Biochemist: The target is magnesium-dependent phosphatase 1: MARLPKLAVFDLDYTLWPFWVDTHVDPPFHKSSDGTVRDRRGQDVRLYPEVPEVLKRLQSLGVPGAAASRTSEIEGANQLLELFDLIRYFVHREIYPGSKVTHFERLQQKTGIPFSQMIFFDDERRNIVDVSKLGVTCIHIQNGMNLQTLSQGLETFAKAQTGP

The starting design is a 74-residue minibinder: SSAVFVRLREMIEDYKLPMELAEEIIKILEGNPRDRAKRILIRMRELDRQGISIEEIHEKLREFLEEVEREINQ

Predicted complex (target, then binder):
């Protein structure tokens, strides 16, 4: 029986969607009648294609999700999560500037889940370095979340749990 | 909003920009601070994603700031 994490934590920019919410787009956002999410200037914004399936897979495994983002575009980021219908996958959303060590300390405080039982997906190596020091299993991603990266990350987590 | 400037400051610190580059950024921001900060921030993030060394990031950023200055002086 492979061990699963008790919490899966996700970065937002270039992890769930292929842009920086504080630079590439102009909040506020809206959903058009055709289901497309657009910014104030009418620019299409989209998730990486497999993101909904990644989050559904975690839910089916009984693994709650959380968001951790350093963006100052807090309202915009939360609005995107709502418009993309992703809120229900996240027990907590830590979205504010600063080191992600702070985000994870707050997640531990709110959930009671030890860092060693968390998995973290992020595209920025600096965040991976900082958060791994807490004992979180960190997965550095390069092309956004997909089912392959999720599967490989869960396998990495399970291996870390067996120890020497 | 202040989001762009907060993020730009973080990137300047994270990449350990030499003083002359940080001063050049400040000078460029004087005329149109929000739009210019977005341009610089986007360029810095693009360079970081290339996986090149910090020294190479500094060099390419210097080239980019020179281009922005030429555009401002048109």
């Amino acid at each position: 029986m492979a061990r699963l994490p008790k919490l899966a934590v996700f970065d937002l920019d270039y992890t769930l969607w292929p842009f920086w919410v504080d630079t590439h787009v102009d909040p506020p956002f809206h959903k058009s009648s055709d289901g497309t999410v657009r910014d104030r200037r009418g620019q299409d914004v989209r998730l990486y294609p497999e993101v909904p399936e990644v989050l559904k897979r975690l839910q089916s495994l009984g693994v709650p999700g959380a968001a951790a983002s350093r963006t100052s575009e807090i309202e915009g980021a939360n609005q995107l999560l709502e418009l993309f219908d992703l809120i229900r996958y996240f027990v907590h959303r830590e979205i504010y500037p600063g080191s992600k060590v702070t985000h994870f300390e707050r997640l531990q405080q709110k959930t009671g889940i030890p860092f060693s039982q968390m998995i973290f997906f992020d595209d920025e190596r600096r965040n991976i370095v900082d958060v791994s020091k807490l004992g979180v299993t960190c997965i550095h991603i390069q092309n956004g979340m997909n089912l392959q990266t999720l599967s490989q990350g869960l396998e990495t987590f399970a291996k870390a749990q067996t120890g020497p | 909003s202040s989001a762009v400037f907060v993020r730009l400051r973080e990137m300047i610190e994270d990449y350990k920009l030499p003083m002359e580059l940080a001063e050049e950024i400040i000078k460029i921001l004087e005329g149109n601070p929000r739009d210019r900060a977005k341009r610089i921030l986007i360029r810095m993030r693009e360079l970081d994603r290339q996986g090149i060394s910090i020294e190479e990031i500094h060099e390419k950023l210097r080239e980019f700031l020179e281009e922005v200055e030429r555009e401002i002086n048109q």

How does it sit?

Structural biologist: The structures and binding effects here are all computed, not observed. On binder helix 1, Ala3 and Val6 rest against target Ser72 and Pro97, while Arg7, Glu10 and Asp14 form salt bridges with target Glu124, Arg70 and Arg126, respectively. On helix 3, Leu41 and Ile42 lie against target Thr23, and Lys38, Arg45 and Arg49 pair with target Asp26, Asp22 and Asp123.

Biochemist: Does the binder with Glu10→Val and Asp14→Asn hold the target more tightly?

Structural biologist: No, it is predicted to bind less tightly. Both substitutions remove acids that pair with target arginines, a plausible cost, though the variant has no reliable pose to inspect.

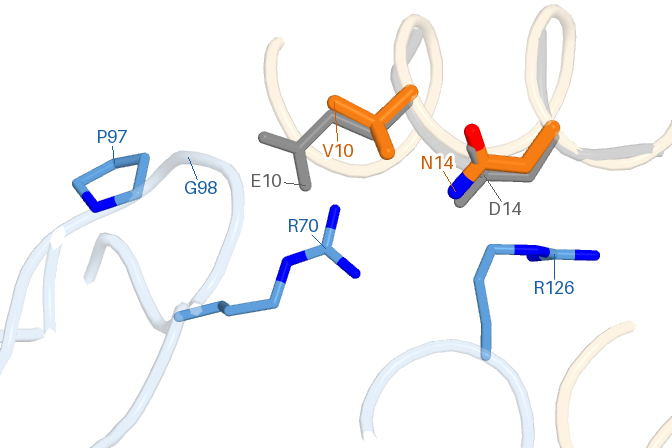
Glu10→Val and Asp14→Asn are laid onto the earlier pose, with old side chains gray, new ones orange, and target Arg70, Pro97, Gly98 and Arg126 blue. In every panel, a dashed line is a polar contact in that particular model; the discussion ignores those that don't recur across predictions.

Biochemist: Do Glu10→Met and Arg45→Lys make a stronger or weaker binder than the start?

Structural biologist: A stronger one, by prediction, so both carry forward. Met10 lies against target Arg70 in place of the salt bridge. Lys45 keeps contact with target Trp20, adds Tyr14, and swaps Asp22 for Asp123 and Glu124 as charge partners. Either substitution could account for the gain.

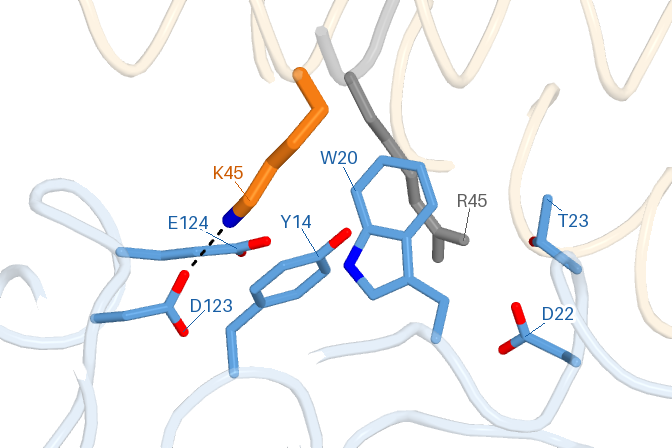
Arg45→Lys is shown with target Tyr14, Trp20, Asp22, Thr23, Asp123 and Glu124.

Biochemist: Do Asp14→Thr and Ile42→Asn improve binding?

Structural biologist: No, predicted binding worsens. In the best design so far, Asp14 pairs with target Arg70 and contacts Arg126, whereas Thr14 has no lasting partner. Asn42 turns a glancing contact with target His24 into a hydrogen bond, so I suspect the missing acid.

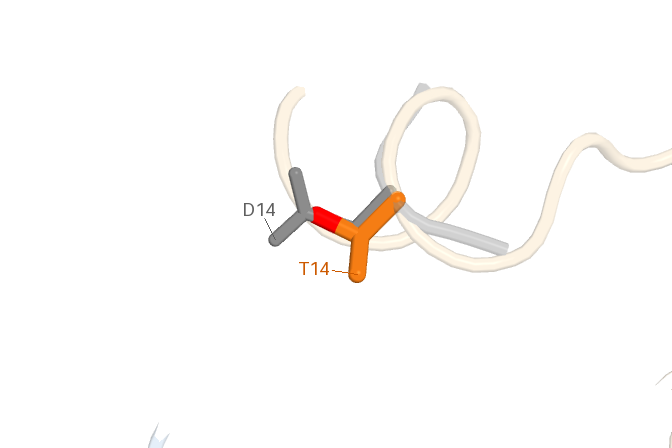
Asp14→Thr is shown with the old binder laid onto the new pose and no target residue close enough to draw.

Biochemist: How does Met10→Glu with Asp14→Lys compare in affinity with the best design so far?

Structural biologist: It is predicted to fall short. The pose changes, and both positions lose their hold on the target. Lys14 may be repelled by target Arg70 and Arg126.

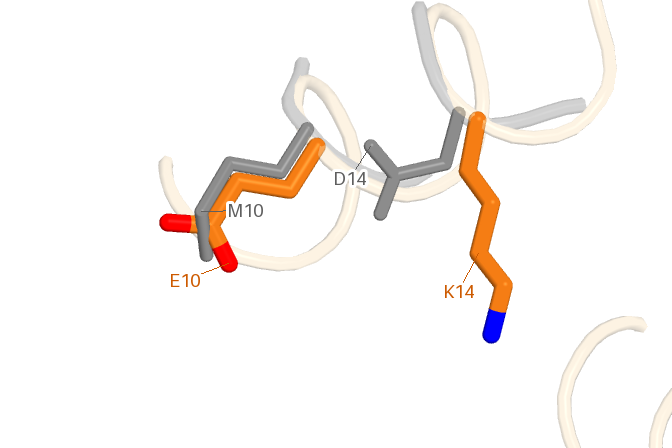
Met10→Glu and Asp14→Lys are shown with the old binder laid onto the new pose and no target residue within drawing range.

Biochemist: Does the variant with Val6→Glu and Asp14→Glu bind more tightly?

Structural biologist: No, far less tightly in the prediction, and without a dependable pose. A charge replaces the small hydrophobic group against target Ser72, and the acid beside target Arg70 grows by one carbon. Either might spoil the fit.

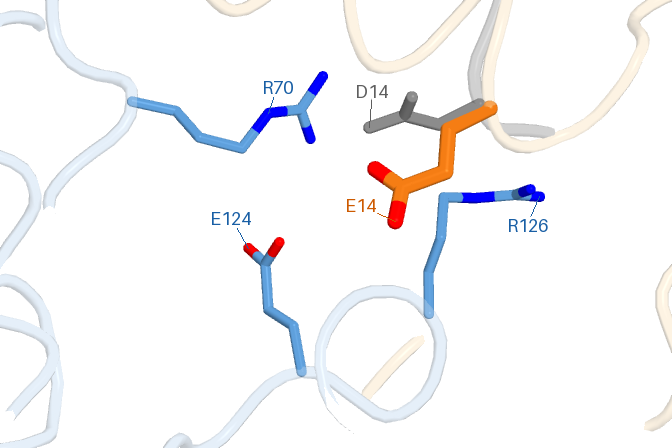
Asp14→Glu is laid onto the earlier pose beside target Arg70, Glu124 and Arg126.

Biochemist: Is the Met10→Arg variant stronger or weaker?

Structural biologist: It is predicted to be stronger, and becomes the best design so far. Like methionine, Arg10 rests against target Arg70, but it also hydrogen-bonds to that residue's backbone and pairs with target Glu124, apparently outweighing the nearby like charge. Binder Arg7 also gains a salt bridge to Glu124, and binder Asp48 bonds to the backbone of target Arg125, although binder Lys45 loses Glu124.

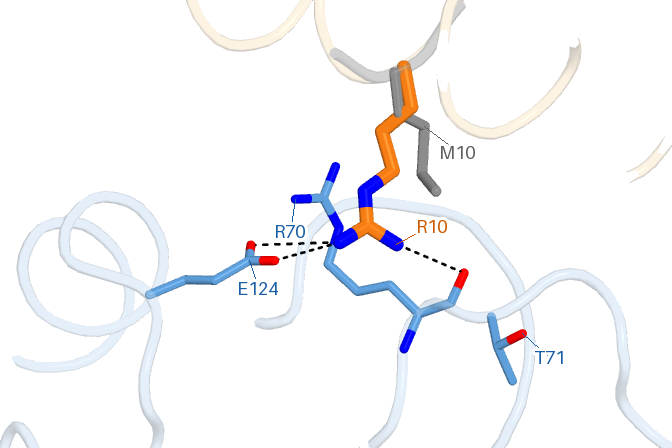
Met10→Arg is shown with target Arg70, Thr71 and Glu124.

Biochemist: Do Arg7→Phe and Arg49→Ala improve binding?

Structural biologist: No, computed binding is far worse, with no trustworthy pose. Arg7 pairs with target Asp13, Asp22 and Glu124, which phenylalanine cannot do. Arg49 only grazes target Arg125, Gln142 and Asn143, but its loss may matter too.

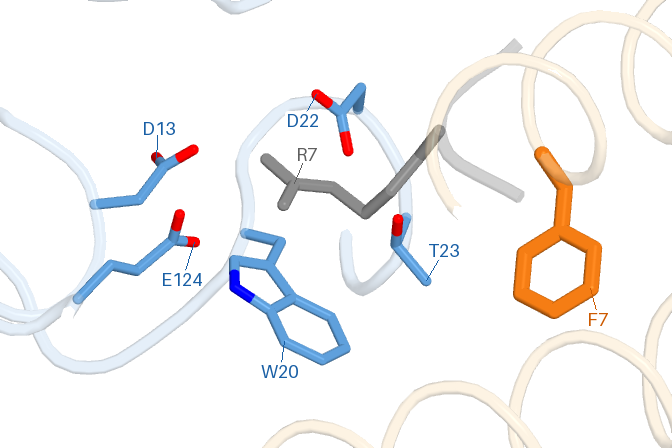
Arg7→Phe is laid onto the earlier pose among target Asp13, Trp20, Asp22, Thr23 and Glu124.

Biochemist: How does Val6→Ala with Asp14→Glu compare with the best design so far?

Structural biologist: Its predicted affinity falls far short, and its placement is uncertain. Val6 only brushes target Ser72, while Asp14 bridges target Arg70 and Arg126. The acid's length may matter, but both Glu14 variants also alter position 6.

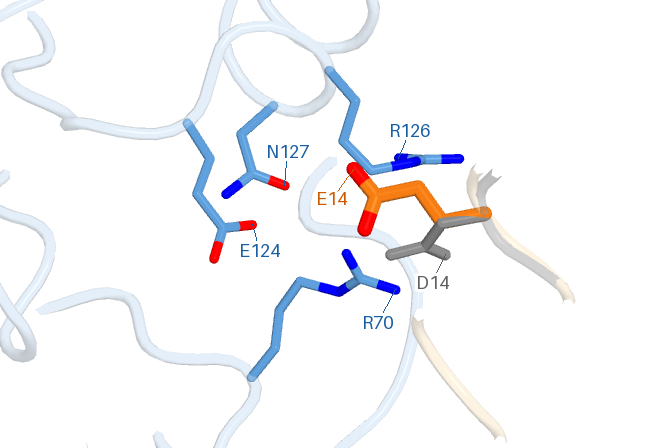
Asp14→Glu is laid onto the earlier pose near target Arg70, Glu124, Arg126 and Asn127.

Biochemist: Does Arg49→Leu alone give tighter binding?

Structural biologist: No, modelled binding is far weaker. Arginine's light contacts shrink to a touch on target Gln142. Binder Asp48 loses its hydrogen bonds to target Arg125, and binder Arg10 its bond to the backbone of target Arg70, so the cost may be indirect.

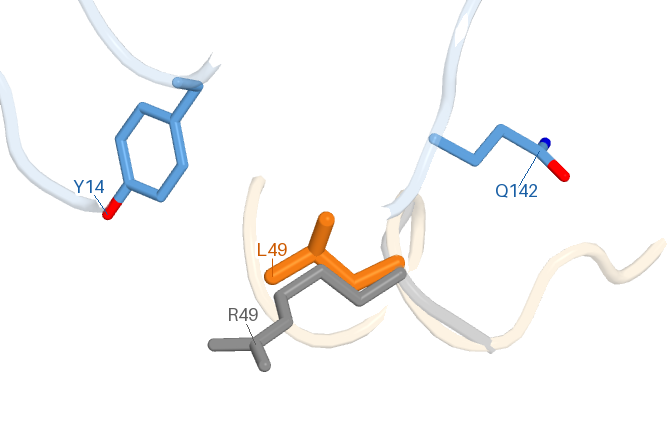
Arg49→Leu is shown near target Tyr14 and Gln142, with the old binder laid onto the new pose.

Biochemist: Do Arg10→Met and Ala22→Gln make a stronger binder or a weaker one?

Structural biologist: A weaker one, as computed. Met10 lies against target Arg70 and Pro97, but binder positions 10 and 7 lose their salt bridges to target Glu124, even as Lys45 regains one. Binder Asp48 again releases target Arg125. Those losses may explain it, since binder position 22, on helix 2, makes no stable target contact either way.

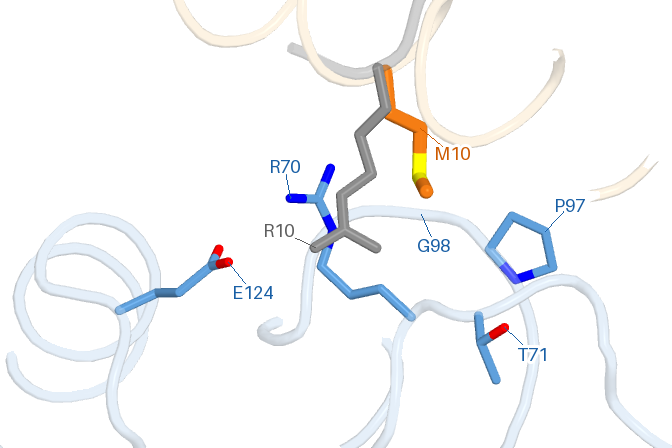
Arg10→Met is shown with target Arg70, Thr71, Pro97, Gly98 and Glu124.

Biochemist: Do Ala3→Leu and Ile42→Asn improve binding?

Structural biologist: Yes, predicted binding improves, and both carry forward. Position 3 shifts from target Asp22 and Glu73 to Ser72 and Glu73. Where Ile42 skims target Trp20 and His24, Asn42 hydrogen-bonds to His24, suggesting that a small polar side chain suits this loop.

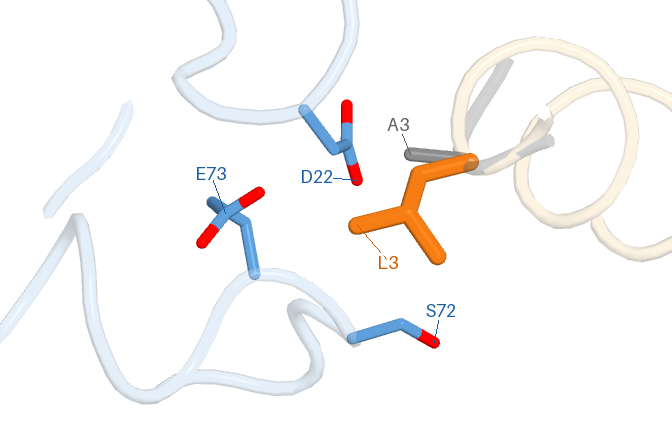
Ala3→Leu is shown with target Asp22, Ser72 and Glu73.

Biochemist: How does the reversal Leu3→Ala compare?

Structural biologist: It closely matches the best design so far in predicted affinity, so Leu3 stays. Ala3 trades target Ser72 and Glu73 for Asp22, while binder Val6 picks up Ser72. That points to Asn42 as the source of the preceding gain.

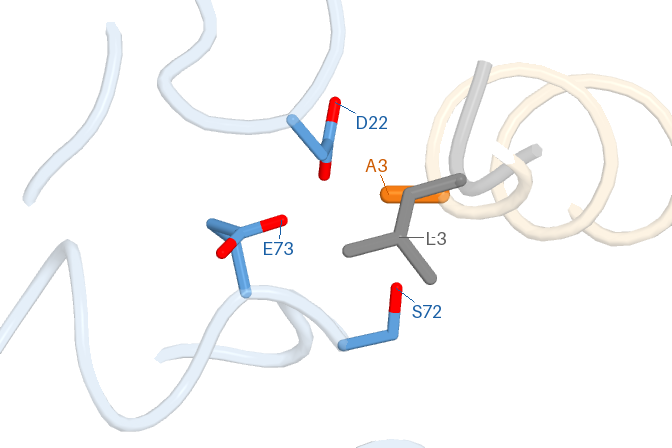
Leu3→Ala is shown with target Asp22, Ser72 and Glu73.

Biochemist: Does combining Leu3→Ala, Arg10→Met and Ala22→Gln give tighter binding?

Structural biologist: Yes, it is predicted to be tighter, and all three are kept. Ala3 meets target Asp22 and Glu73, and binder Val6 gains target Ser72. Met10 gives up the salt bridge to target Glu124 but stays against Arg70 without a like charge, and binder Gln22 has no steady partner. This differs from the earlier Met10 and Gln22 variant only by Asn42, so context seems to matter, though the contacts don't explain the reversal.

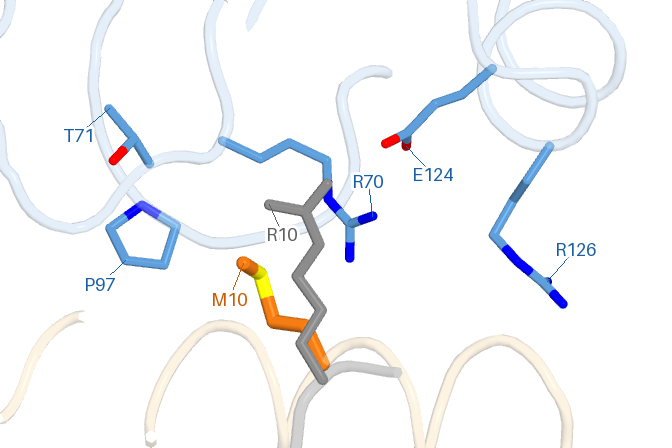
Arg10→Met is shown with target Arg70, Thr71, Pro97, Glu124 and Arg126.

Biochemist: On this background, is the Arg49→Leu variant stronger or weaker?

Structural biologist: Neither; predicted binding is about equivalent, and Arg49 stays. Leucine loses a hydrogen bond to the backbone of target Gln142, and binder Asp14 loses its bonds to target Arg126. However, binder Tyr15 hydrogen-bonds to target Glu124 and binder Asp48 pairs with target Arg125, which may compensate this time.

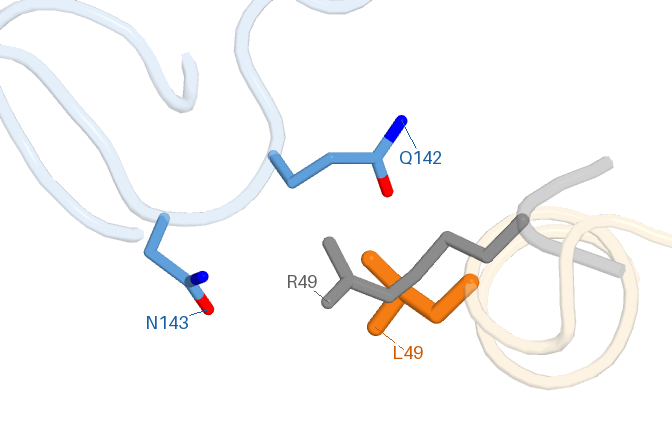
Arg49→Leu is shown with target Gln142 and Asn143.

Biochemist: Does Leu41→His improve binding?

Structural biologist: No, it makes predicted binding far worse. His41 still meets target Trp20 and adds Thr23, but the backbone hydrogen bond between binder Val4 and target Asp22 disappears. A polar ring probably fits against the tryptophan less well than leucine, and may disturb how helix 1 sits.

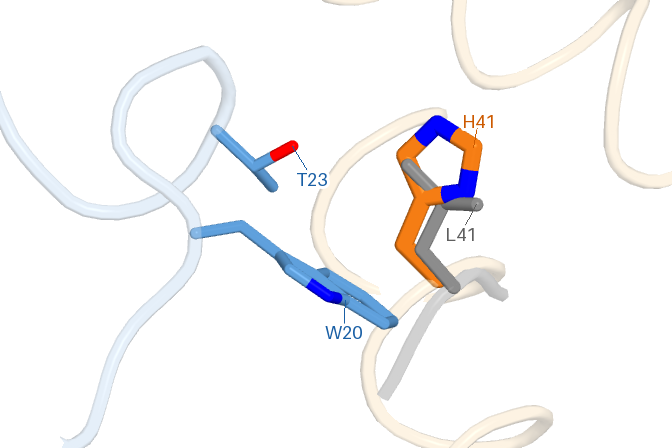
Leu41→His is shown with target Trp20 and Thr23.

Biochemist: How does Met10→Ser with Asn42→Tyr compare with the best design so far?

Structural biologist: Its expected affinity is far lower. The short Ser10 hardly reaches target Arg70, and the bulky Tyr42 loses the hydrogen bond to target His24, merely grazing Trp20. Both losses could contribute.

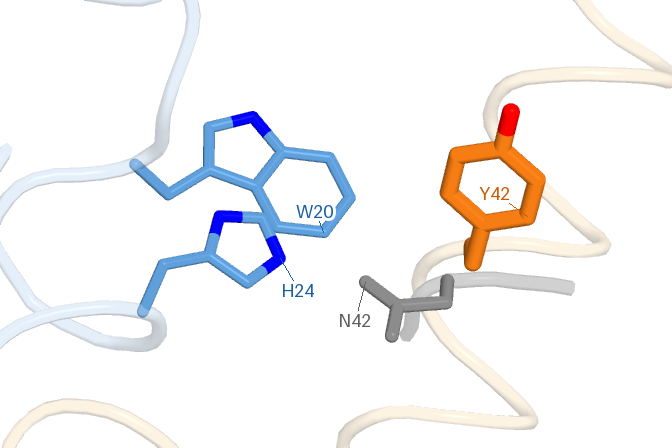
Asn42→Tyr is shown with target Trp20 and His24.

Biochemist: Which design is best overall?

Structural biologist: The one carrying Glu10→Met, Ala22→Gln, Ile42→Asn and Arg45→Lys. It is predicted to bind far better than the start, with a confidently modelled interface.

Its sequence is: SSAVFVRLRMMIEDYKLPMELQEEIIKILEGNPRDRAKRILNRMKELDRQGISIEEIHEKLREFLEEVEREINQ

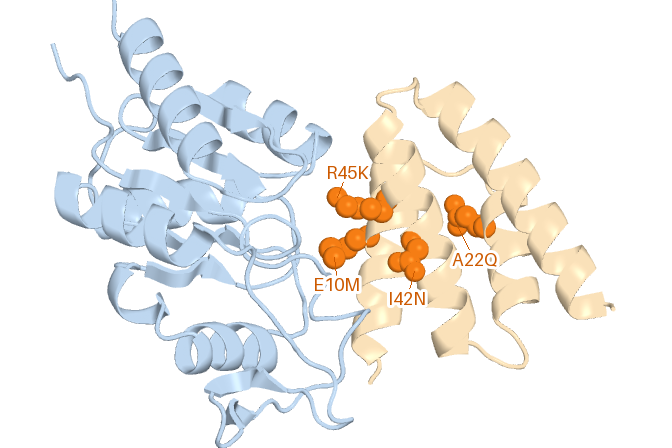
The final complex shows the target in pale blue and the binder in pale orange, with side chains that differ from the start as orange spheres.

Biochemist: So what does this target want from a binder?

Structural biologist: On binder helix 1, the predictions favor arginine at 7 among target Asp13, Asp22 and Glu124, and aspartate at 14 between target Arg70 and Arg126. Position 10 suits a long side chain against target Arg70, either methionine or arginine depending on context. Position 3 accepts alanine or leucine.

On helix 3, they favor hydrophobic leucine at 41 against target Trp20 and asparagine at 42 to bond with target His24. Lysine at 45 fits against target Tyr14, Trp20 and Asp123, though its contribution is never isolated.

They argue against histidine at 41, and replacing binder Arg49 ranges from neutral to very costly. Every variant that replaces binder Val6, Arg7 or Asp14 also fares worse, as does serine at 10 with tyrosine at 42, but those warnings all rest on paired substitutions.